Designing a minibinder against the protein Q56419

The target is the protein with UniProt accession Q56419, or possibly one domain of it. Its binding site combines a helical region near the N-terminus with several arginine-bearing loops.

Target sequence: MEGRTLEEVQEEVFKRHGVLVPKKELEDLAKALEEAGLLLTEKVEARLKEEEEKLKRERPMRLAGLSYPEGEREARAFLEAFRASYPGEGEEARVLLMPHLEPSRVPEVYGAALAALEKTPPPERIYLVGVAHRPLKEKAAALPVPFQTPFGPALPDLPALQALDALLPFELFNTPLAFREEHSLELPLFFLKGRFPEARVLPLLVARRSPELGEALKVVLRDFPGLLVLAVDLSHVGPRFGDTPLTRTLAEEARRRDLGFLERLAEGEPEAALAFLGANPTRIDGVEVVASLLPLLRERKGKVLAHRLDLEAPTLSAVGAGTLVL

Starting minibinder, 104 residues in four helices: SMEEKIRELAEKLAKLAQELAELVAQGADPEEIEKKMEEFIRVVLELYELTKEMNNPEAEYWLEMTIELVWEFLDAFEEGNVEDAVERLLYIAEAAEFLAEALS

Modelled complex:
């Protein structure tokens, strides 16, 4: 694998999508756009600027009707179905690690998170830390506005967010557009808001390792106690992620890596968990979040409640998801 | 240096993403779009290989984001969702600029 040529990588990219849209489909698209006679780049930029202004007031649902139901009644039934997919009991969490992968692909992993929330006293606030899938201007960001859910708006904890901002060497409220499509916040928030309808939220994204964020959060959590949620996925393997096609052996290795990582976190040894990944290189979605939050994870012992390596047969790829309580 | 080469390719990628966004947005000739697309993808793959050898976590982060955005762009493009396709290219250009900045 380490000696794979550029041509071999190019071939795998090309095989997934034919690399480029077939010529006929490209021709049909080009003809439709030619008739419009507009410079869509300027239109897209103007729309994004308008969306950015709206995001300064609220963050609307983007995945309702796609990943979870739009109506409140159906959304509550959806929560119950997910809880039922995990037959075990949860544990009280002060820190919860849960996925942000499409819920229908790992229902028992989300069900384990719901089981943990059942054992957790309703918090005054939730520190929800996701993974930025769009560029941030800084290493981390927050959006201090209501996030809409089928269960009503998740209101921001403005005093806690302002206290956090004051402790950071960079402006925390720096990239509203990065939140517009951010499923690593929206998907976990659906489950969290459904269980804790009165909790306020600190919606946070990490792009790059920020030790400053972890130190600042340790201070803020002392003064503004709440539930810390790491909304992260685990191993990413296969051609969808620029890797070789998934085999049984590679899947077993990915599972062992995910569990080894989670188990070390459960032992209160987050540095050892990161070192374990350095010795077993692969993509894990949550590495930057864990690396940023070390002060909050040290010496917190807990339990792995669930894990699944979600296989994508058409792409010969997989994504790991887990639920960990600390 | 290797870092200077990668920085220059990242700057080229940012320019290519913007140019491709313009071609797609204007409904340019399919052969012109295809040619630009091939150049764009070749630069992405070249950057991916070179950055892996650098062992630079920040550069790897920006490149991994770029790769995910490229897949999102291709999906949007195949679906004929022109506005989403152009939007993804603008994000790719931004990520490539941050990659270049990480190497300055």
């Amino acid at each position: 694998m380490e000696g794979r040529t550029l041509e071999e990588v190019q071939e795998e990219v090309f095989k997934r999508h034919g690399v480029l849209v077939p010529k006929k489909e490209l021709e049909d698209l080009a003809k439709a756009l030619e008739e419009a006679g507009l410079l869509l780049t300027e239109k897209v930029e103007a729309r994004l600027k308008e969306e950015e202004e709206k995001l300064k007031r609220e963050r609307p649902m983007r995945l309702a009707g796609l990943s979870y139901p739009e109506g409140e009644r159906e959304a509550r039934a959806f929560l119950e179905a997910f809880r039922a997919s995990y037959p075990g009991e949860g544990e009280e969490a002060r820190v919860l690690l849960m996925p942000h992968l499409e819920p229908s692909r790992v229902p028992e992993v989300y069900g384990a998170a719901l089981a943990a929330l059942e054992k957790t006293p309703p918090p005054e606030r939730i520190y929800l830390v996701g993974v930025a899938h769009r560029p941030l201007k800084e290493k981390a960001a927050a959006l201090p506005v209501p996030f809409q859910t089928p269960f009503g708006p998740a209101l921001p904890d403005l005093p806690a967010l302002q206290a956090l901002d004051a402790l950071l060497p960079f402006e925390l409220f720096n990239t509203p557009l990065a939140f517009r499509e951010e499923h690593s916040l929206e998907l976990p928030l659906f489950f969290l808001k459904g269980r804790f309808p009165e909790a306020r939220v600190l919606p946070l994204l990490v792009a790059r390792r920020s030790p400053e964020l972890g130190e600042a959060l340790k201070v803020v959590l002392r003064d503004f106690p709440g539930l810390l949620v790491l909304a992260v996925d685990l191993s990413h393997v296969g051609p969808r992620f620029g890797d070789t096609p998934l085999t049984r052996t590679l899947a077993e290795e990915a599972r062992r890596r995910d569990l080894g990582f989670l188990e070390r976190l459960a032992e209160g040894e987050p540095e050892a968990a990161l070192a374990f990944l350095g010795a077993n290189p692969t993509r894990i979605d949550g590495v930057e979040v864990v690396a940023s939050l070390l002060p909050l994870l040290r010496e917190r012992k807990g339990k792995v409640l669930a894990h699944r390596l979600d296989l994508e047969a058409p792409t010969l790829s997989a994504v790991g998801a887990g639920t960990l309580v600390l | 240096s290797m870092e200077e080469k990668i920085r220059e390719l990242a700057e080229k990628l940012a320019k290519l993403a913007q140019e491709l966004a313009e071609l797609v947005a204007q409904g340019a000739d399919p052969e012109e779009i295809e040619k630009k697309m091939e150049e764009f993808i070749r630069v992405v793959l070249e950057l991916y290989e070179l950055t892996k050898e650098m062992n630079n976590p920040e550069a790897e982060y920006w490149l991994e984001m770029t790769i995910e955005l490229v897949w999102e762009f291709l999906d949007a493009f195949e679906e004929g969702n022109v506005e989403d396709a152009v939007e993804r290219l603008l994000y790719i250009a931004e990520a490539a600029e941050f990659l270049a900045e990480a190497l300055s």

The target's helices offer hydrophobic side chains such as Leu29, Leu33 and Leu40, while its loops present Arg134, Pro135, Arg208, Phe241 and Arg283. All structures and outcomes here are computed, and none has been measured experimentally. Each variant is built on and compared with the baseline, the best design so far.

1. V24A/Y48H leaves predicted affinity about the same. In binder helix 1, Ala24 only grazes the target, as valine did. In helix 2, His48 keeps the tyrosine's hydrogen bond to the backbone of target Gly242 and also rests against that residue. These similar roles may explain the tie, and the starting design remains the baseline.

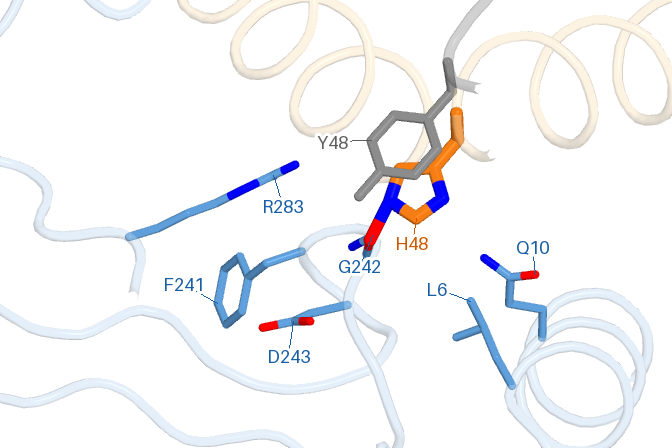
Y48H near target Phe241, Gly242 and Asp243, with the old side chain gray, the new one orange and target residues blue. Each close-up shows one of several predicted models, with close polar atoms joined by dashes; the text goes by what most predictions agree on, which may be fewer bonds.

2. With Y48H/R88L, predicted affinity decreases. Binder Arg88, in helix 4, forms a salt bridge with target Glu181 but also lies near the positive Arg134 and Arg180. Leucine would remove both attraction and repulsion. The variant cannot be placed reliably on the target, so contacts do not explain the loss, and the pair is dropped.

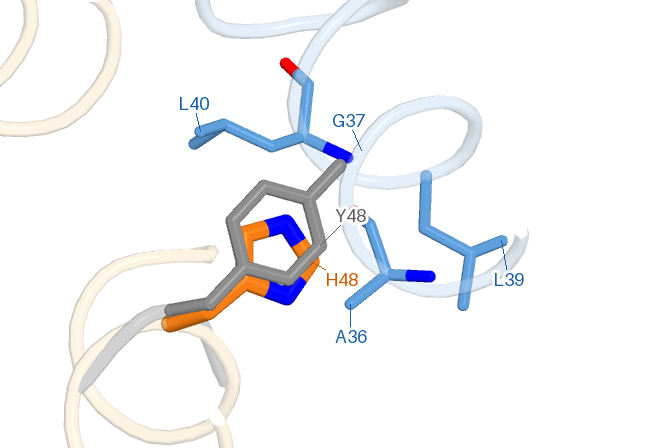
Y48H with the old binder laid onto the new pose, near target Ala36, Leu39 and Leu40.

3. R88L/F98R is predicted to diminish binding. Besides removing the charge at binder position 88, it replaces a helix 4 ring that lies against target Pro135 and Leu136. The modelled placement is again uncertain. This variant shares R88L with the previous one, but neither isolates it, and the baseline stands.

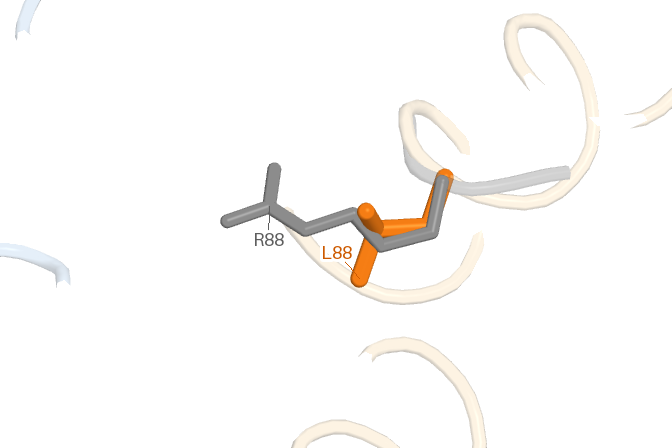
R88L with the old binder laid onto the new pose and no target residue near enough to draw.

4. A25Y/E49V/F77T makes little difference to predicted binding. Binder Tyr25 reaches target Leu38, Thr41 and Glu42, where alanine touched Leu40, and Val49 in helix 2 meets target Val13. In helix 3, the smaller Thr77 keeps target Leu29 but loses Val21 and Leu26. Gains and losses may cancel as the binder shifts, and nothing is kept.

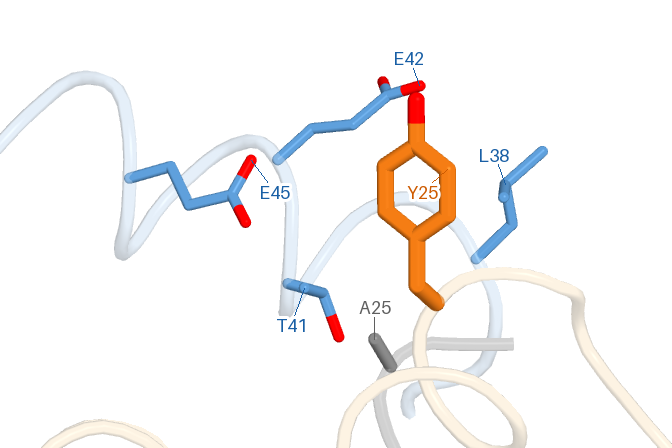
A25Y with the old binder laid onto the new pose, near target Leu38, Thr41 and Glu42.

5. A25G/E60D is predicted to boost binding. Binder Gly25 trades alanine's packing against target Leu40 for a hydrogen bond between their backbones, and the backbone of binder Ala21 bonds to target Thr41. Removing the methyl group may let helix 1 settle closer. Asp60, in helix 3, only brushes target Arg283, though its contribution cannot be separated. Both changes enter the baseline.

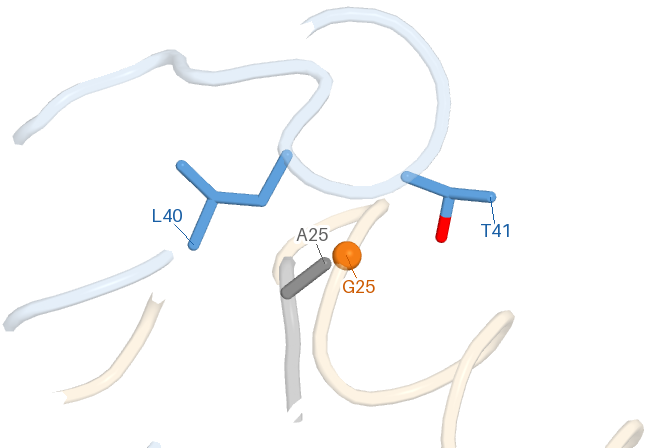
A25G beside target Leu40 and Thr41.

6. With E64Q/R88L/L90M, predicted affinity holds steady. The binder adopts a different pose: its residue 64 leaves target His236 and Arg283 for Leu40 and Thr41, while its Leu88 and Met90 make no lasting contact. The variant therefore says little about these changes in the original pose, and it is set aside.

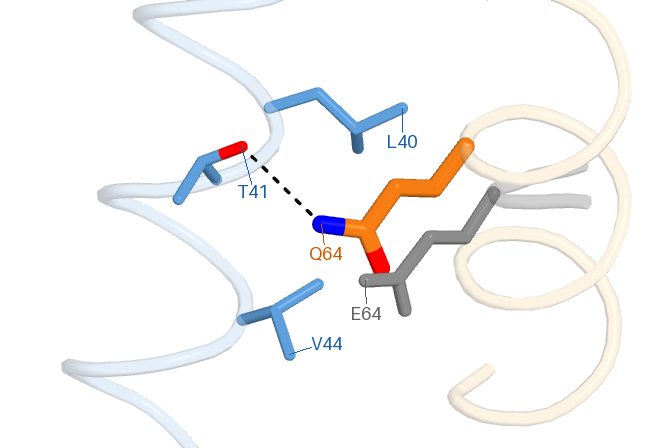
E64Q with the old binder laid onto the new pose, near target Leu40, Thr41 and Val44.

7. With V24A/T51D/F98R, predicted affinity increases greatly. Binder Arg98 exchanges ring packing on target Pro135 for a hydrogen bond to the Leu136 backbone, despite the nearby positive Arg208. Binder Ala24 touches target Leu33 more lightly than valine did, and Asp51, in a loop, has no steady partner. The binder shifts, losing the Gly25 bond to target Leu40 but bringing its Ile33 and Met37 onto target Leu33 and Leu29, respectively. This hydrophobic seating of helix 2 may underlie the gain, although no single change can be credited. All three are carried forward.

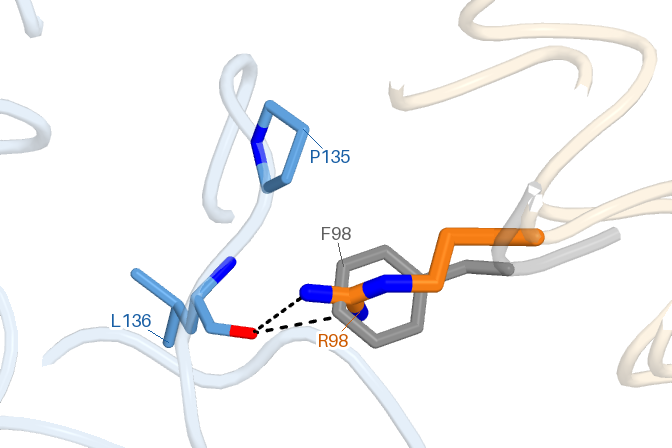
F98R beside target Pro135 and Leu136.

8. Predicted binding is essentially unchanged by M37L/K52R/R88L. Binder Leu37 still covers target Leu29 and adds Ala30. In the binder's loop, Arg52 adds a hydrogen bond to the backbone of target Phe241 but approaches the like charge of Arg283. Binder Leu88 sheds both favorable and unfavorable charge pairings. These trades may balance, and the baseline stays.

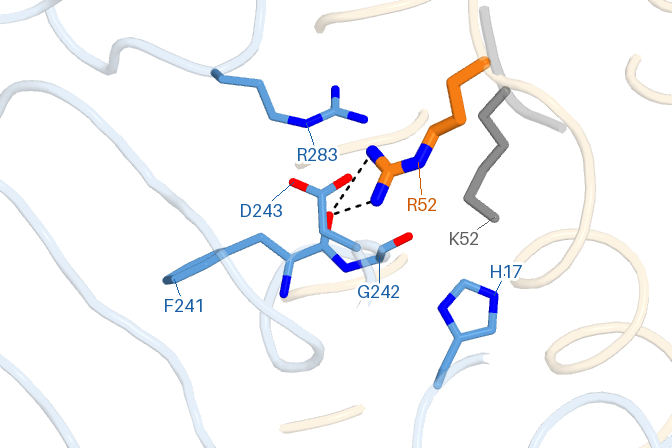
K52R near target Phe241, Gly242 and Arg283.

9. M37L/L90M gives about the same predicted affinity. Binder Leu37 touches target Leu26 as well as Leu29, and Met90 in helix 4 lies against target Thr41, Val44 and Glu45, a patch that leucine hardly reached. The added packing brings no evident benefit, and neither change is kept.

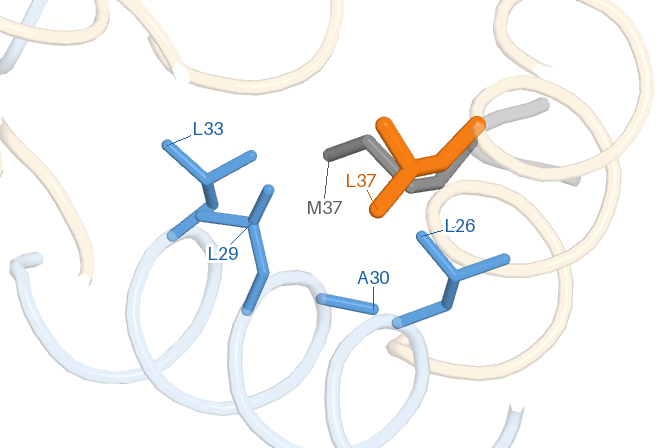
M37L among target Leu26, Leu29, Ala30 and Leu33.

10. Q26D/E34K/R42K is predicted to neither boost nor diminish binding. In binder helix 2, Lys34 turns a repulsion with target Glu27 into a salt bridge, and Lys42 adds target Met1 to its Leu6 contact. Binder Asp26 stays peripheral. The bridge from binder Glu38 to target Lys23 disappears, perhaps offsetting the new one, and the baseline is retained.

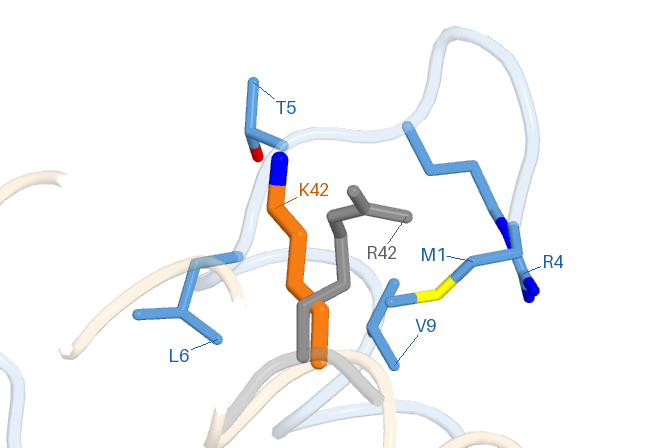
R42K near target Met1, Arg4 and Leu6.

11. With K52R/E64Q/L90M, predicted affinity stays level. Binder Arg52 gains a salt bridge to target Asp243. Binder Gln64 moves its hydrogen bond from target His236 to Arg283 and leans on Phe241, while binder Met90 again covers target Val44. The contacts do not explain why these additions yield no gain, and none is adopted.

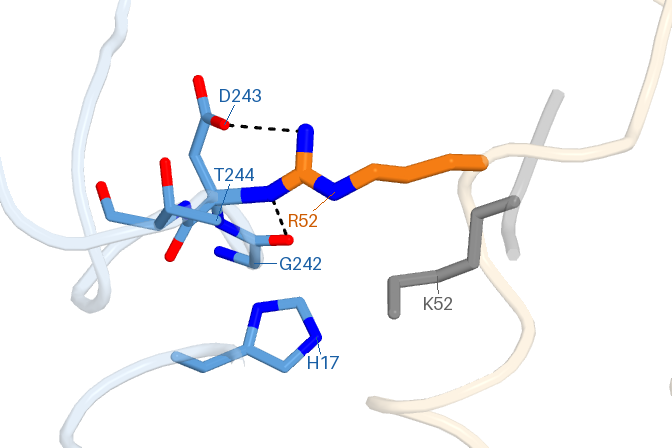
K52R near target His17, Gly242 and Asp243.

12. R88L alone has no clear effect on predicted binding. Losing the bridge to target Glu181 may be balanced by relief from Arg134 and Arg180. This baseline thus tolerates leucine here, so the decreases in variants 2 and 3 may have depended on the earlier design or the accompanying changes. Binder Arg88 stays.

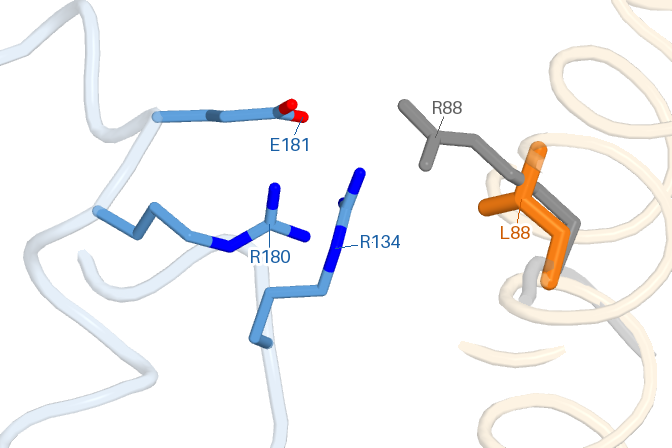
R88L near target Arg134, Arg180 and Glu181.

13. With R42K/E64Q/L74M, predicted affinity increases slightly. Binder Lys42 keeps target Leu6, adds Thr5 and Val9, and bonds to the Arg4 backbone. Binder Gln64 again engages target Phe241 and Arg283. In helix 3, flexible Met74 reaches target Glu25 and Leu29, whereas leucine only skimmed Val21. The first two changes appeared in earlier ties, but with other partners, so L74M cannot take sole credit. All three join the baseline.

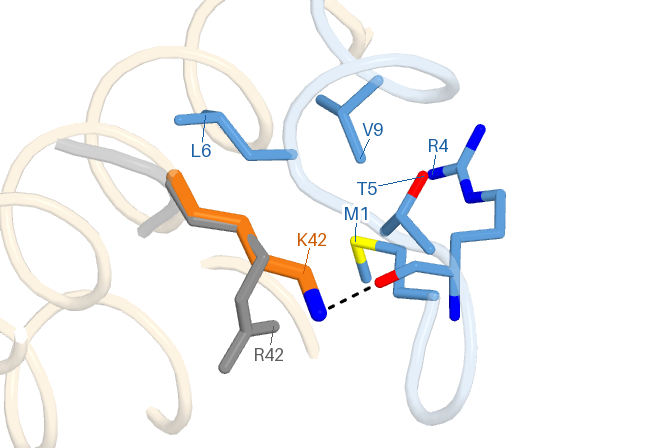
R42K beside target Arg4, Thr5, Leu6 and Val9.

14. L50V/W62D/E83S leaves predicted affinity roughly where it was. Binder Asp62 replaces tryptophan's packing on target Pro135 and Arg208 with a salt bridge to Arg208. Binder Ser83 loses target Val44 and holds Arg47 by a hydrogen bond in place of a salt bridge, while binder Val50 has no stable contact. The new polar contacts may compensate for the losses, and the baseline stands.

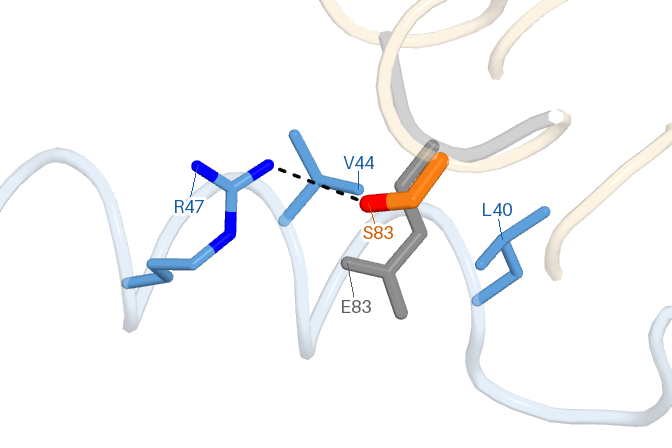
E83S near target Leu40, Val44 and Arg47.

The best design is variant 13, which carries V24A/A25G/R42K/T51D/E60D/E64Q/L74M/F98R. Its predicted binding is far better than that of the starting design, and its interface is modelled with confidence.

Final sequence: SMEEKIRELAEKLAKLAQELAELAGQGADPEEIEKKMEEFIKVVLELYELDKEMNNPEADYWLQMTIELVWEFMDAFEEGNVEDAVERLLYIAEAAERLAEALS

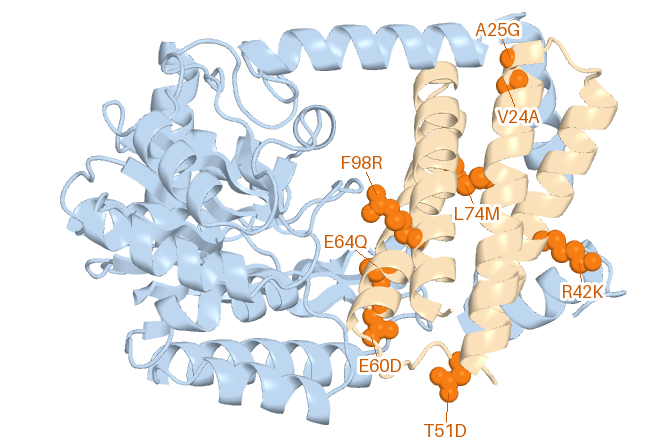
The final complex, with the target pale blue, the binder pale orange and side chains that differ from the start as orange spheres.

Against this target, the predictions favor hydrophobic cover for the N-terminal helices. Binder Ile33, Met37, Ile41, Met74 and Phe77 cover target Leu26, Leu29 and Leu33, while binder Leu45 and Tyr48 meet target Val13. Small residues at binder positions 24 and 25 accompany backbone hydrogen bonds from helix 1 to target Leu39 and Thr41.

At the loops, the favored design mixes large packing residues with polar partners. Binder Met65 and Tyr91 lie on target Arg134 and Pro135, and binder Trp71 lies on target Pro239 and Arg240. Acidic side chains at binder positions 58, 60, 72 and 75 pair with target Arg208, Arg283, Arg134 and Arg240, respectively. Binder Lys52 and Arg98 donate hydrogen bonds to the target's backbone, and Gln64 bonds to target Arg283.

The combinations to avoid are R88L with Y48H or F98R in the starting design, where predicted affinity decreases. The predictions also give no reason to pursue an extra contact for its own sake, since variants with more packing at binder position 90 or a new salt bridge at 34 or 52 only tie. The largest predicted gain comes with a shift in how the whole binder sits.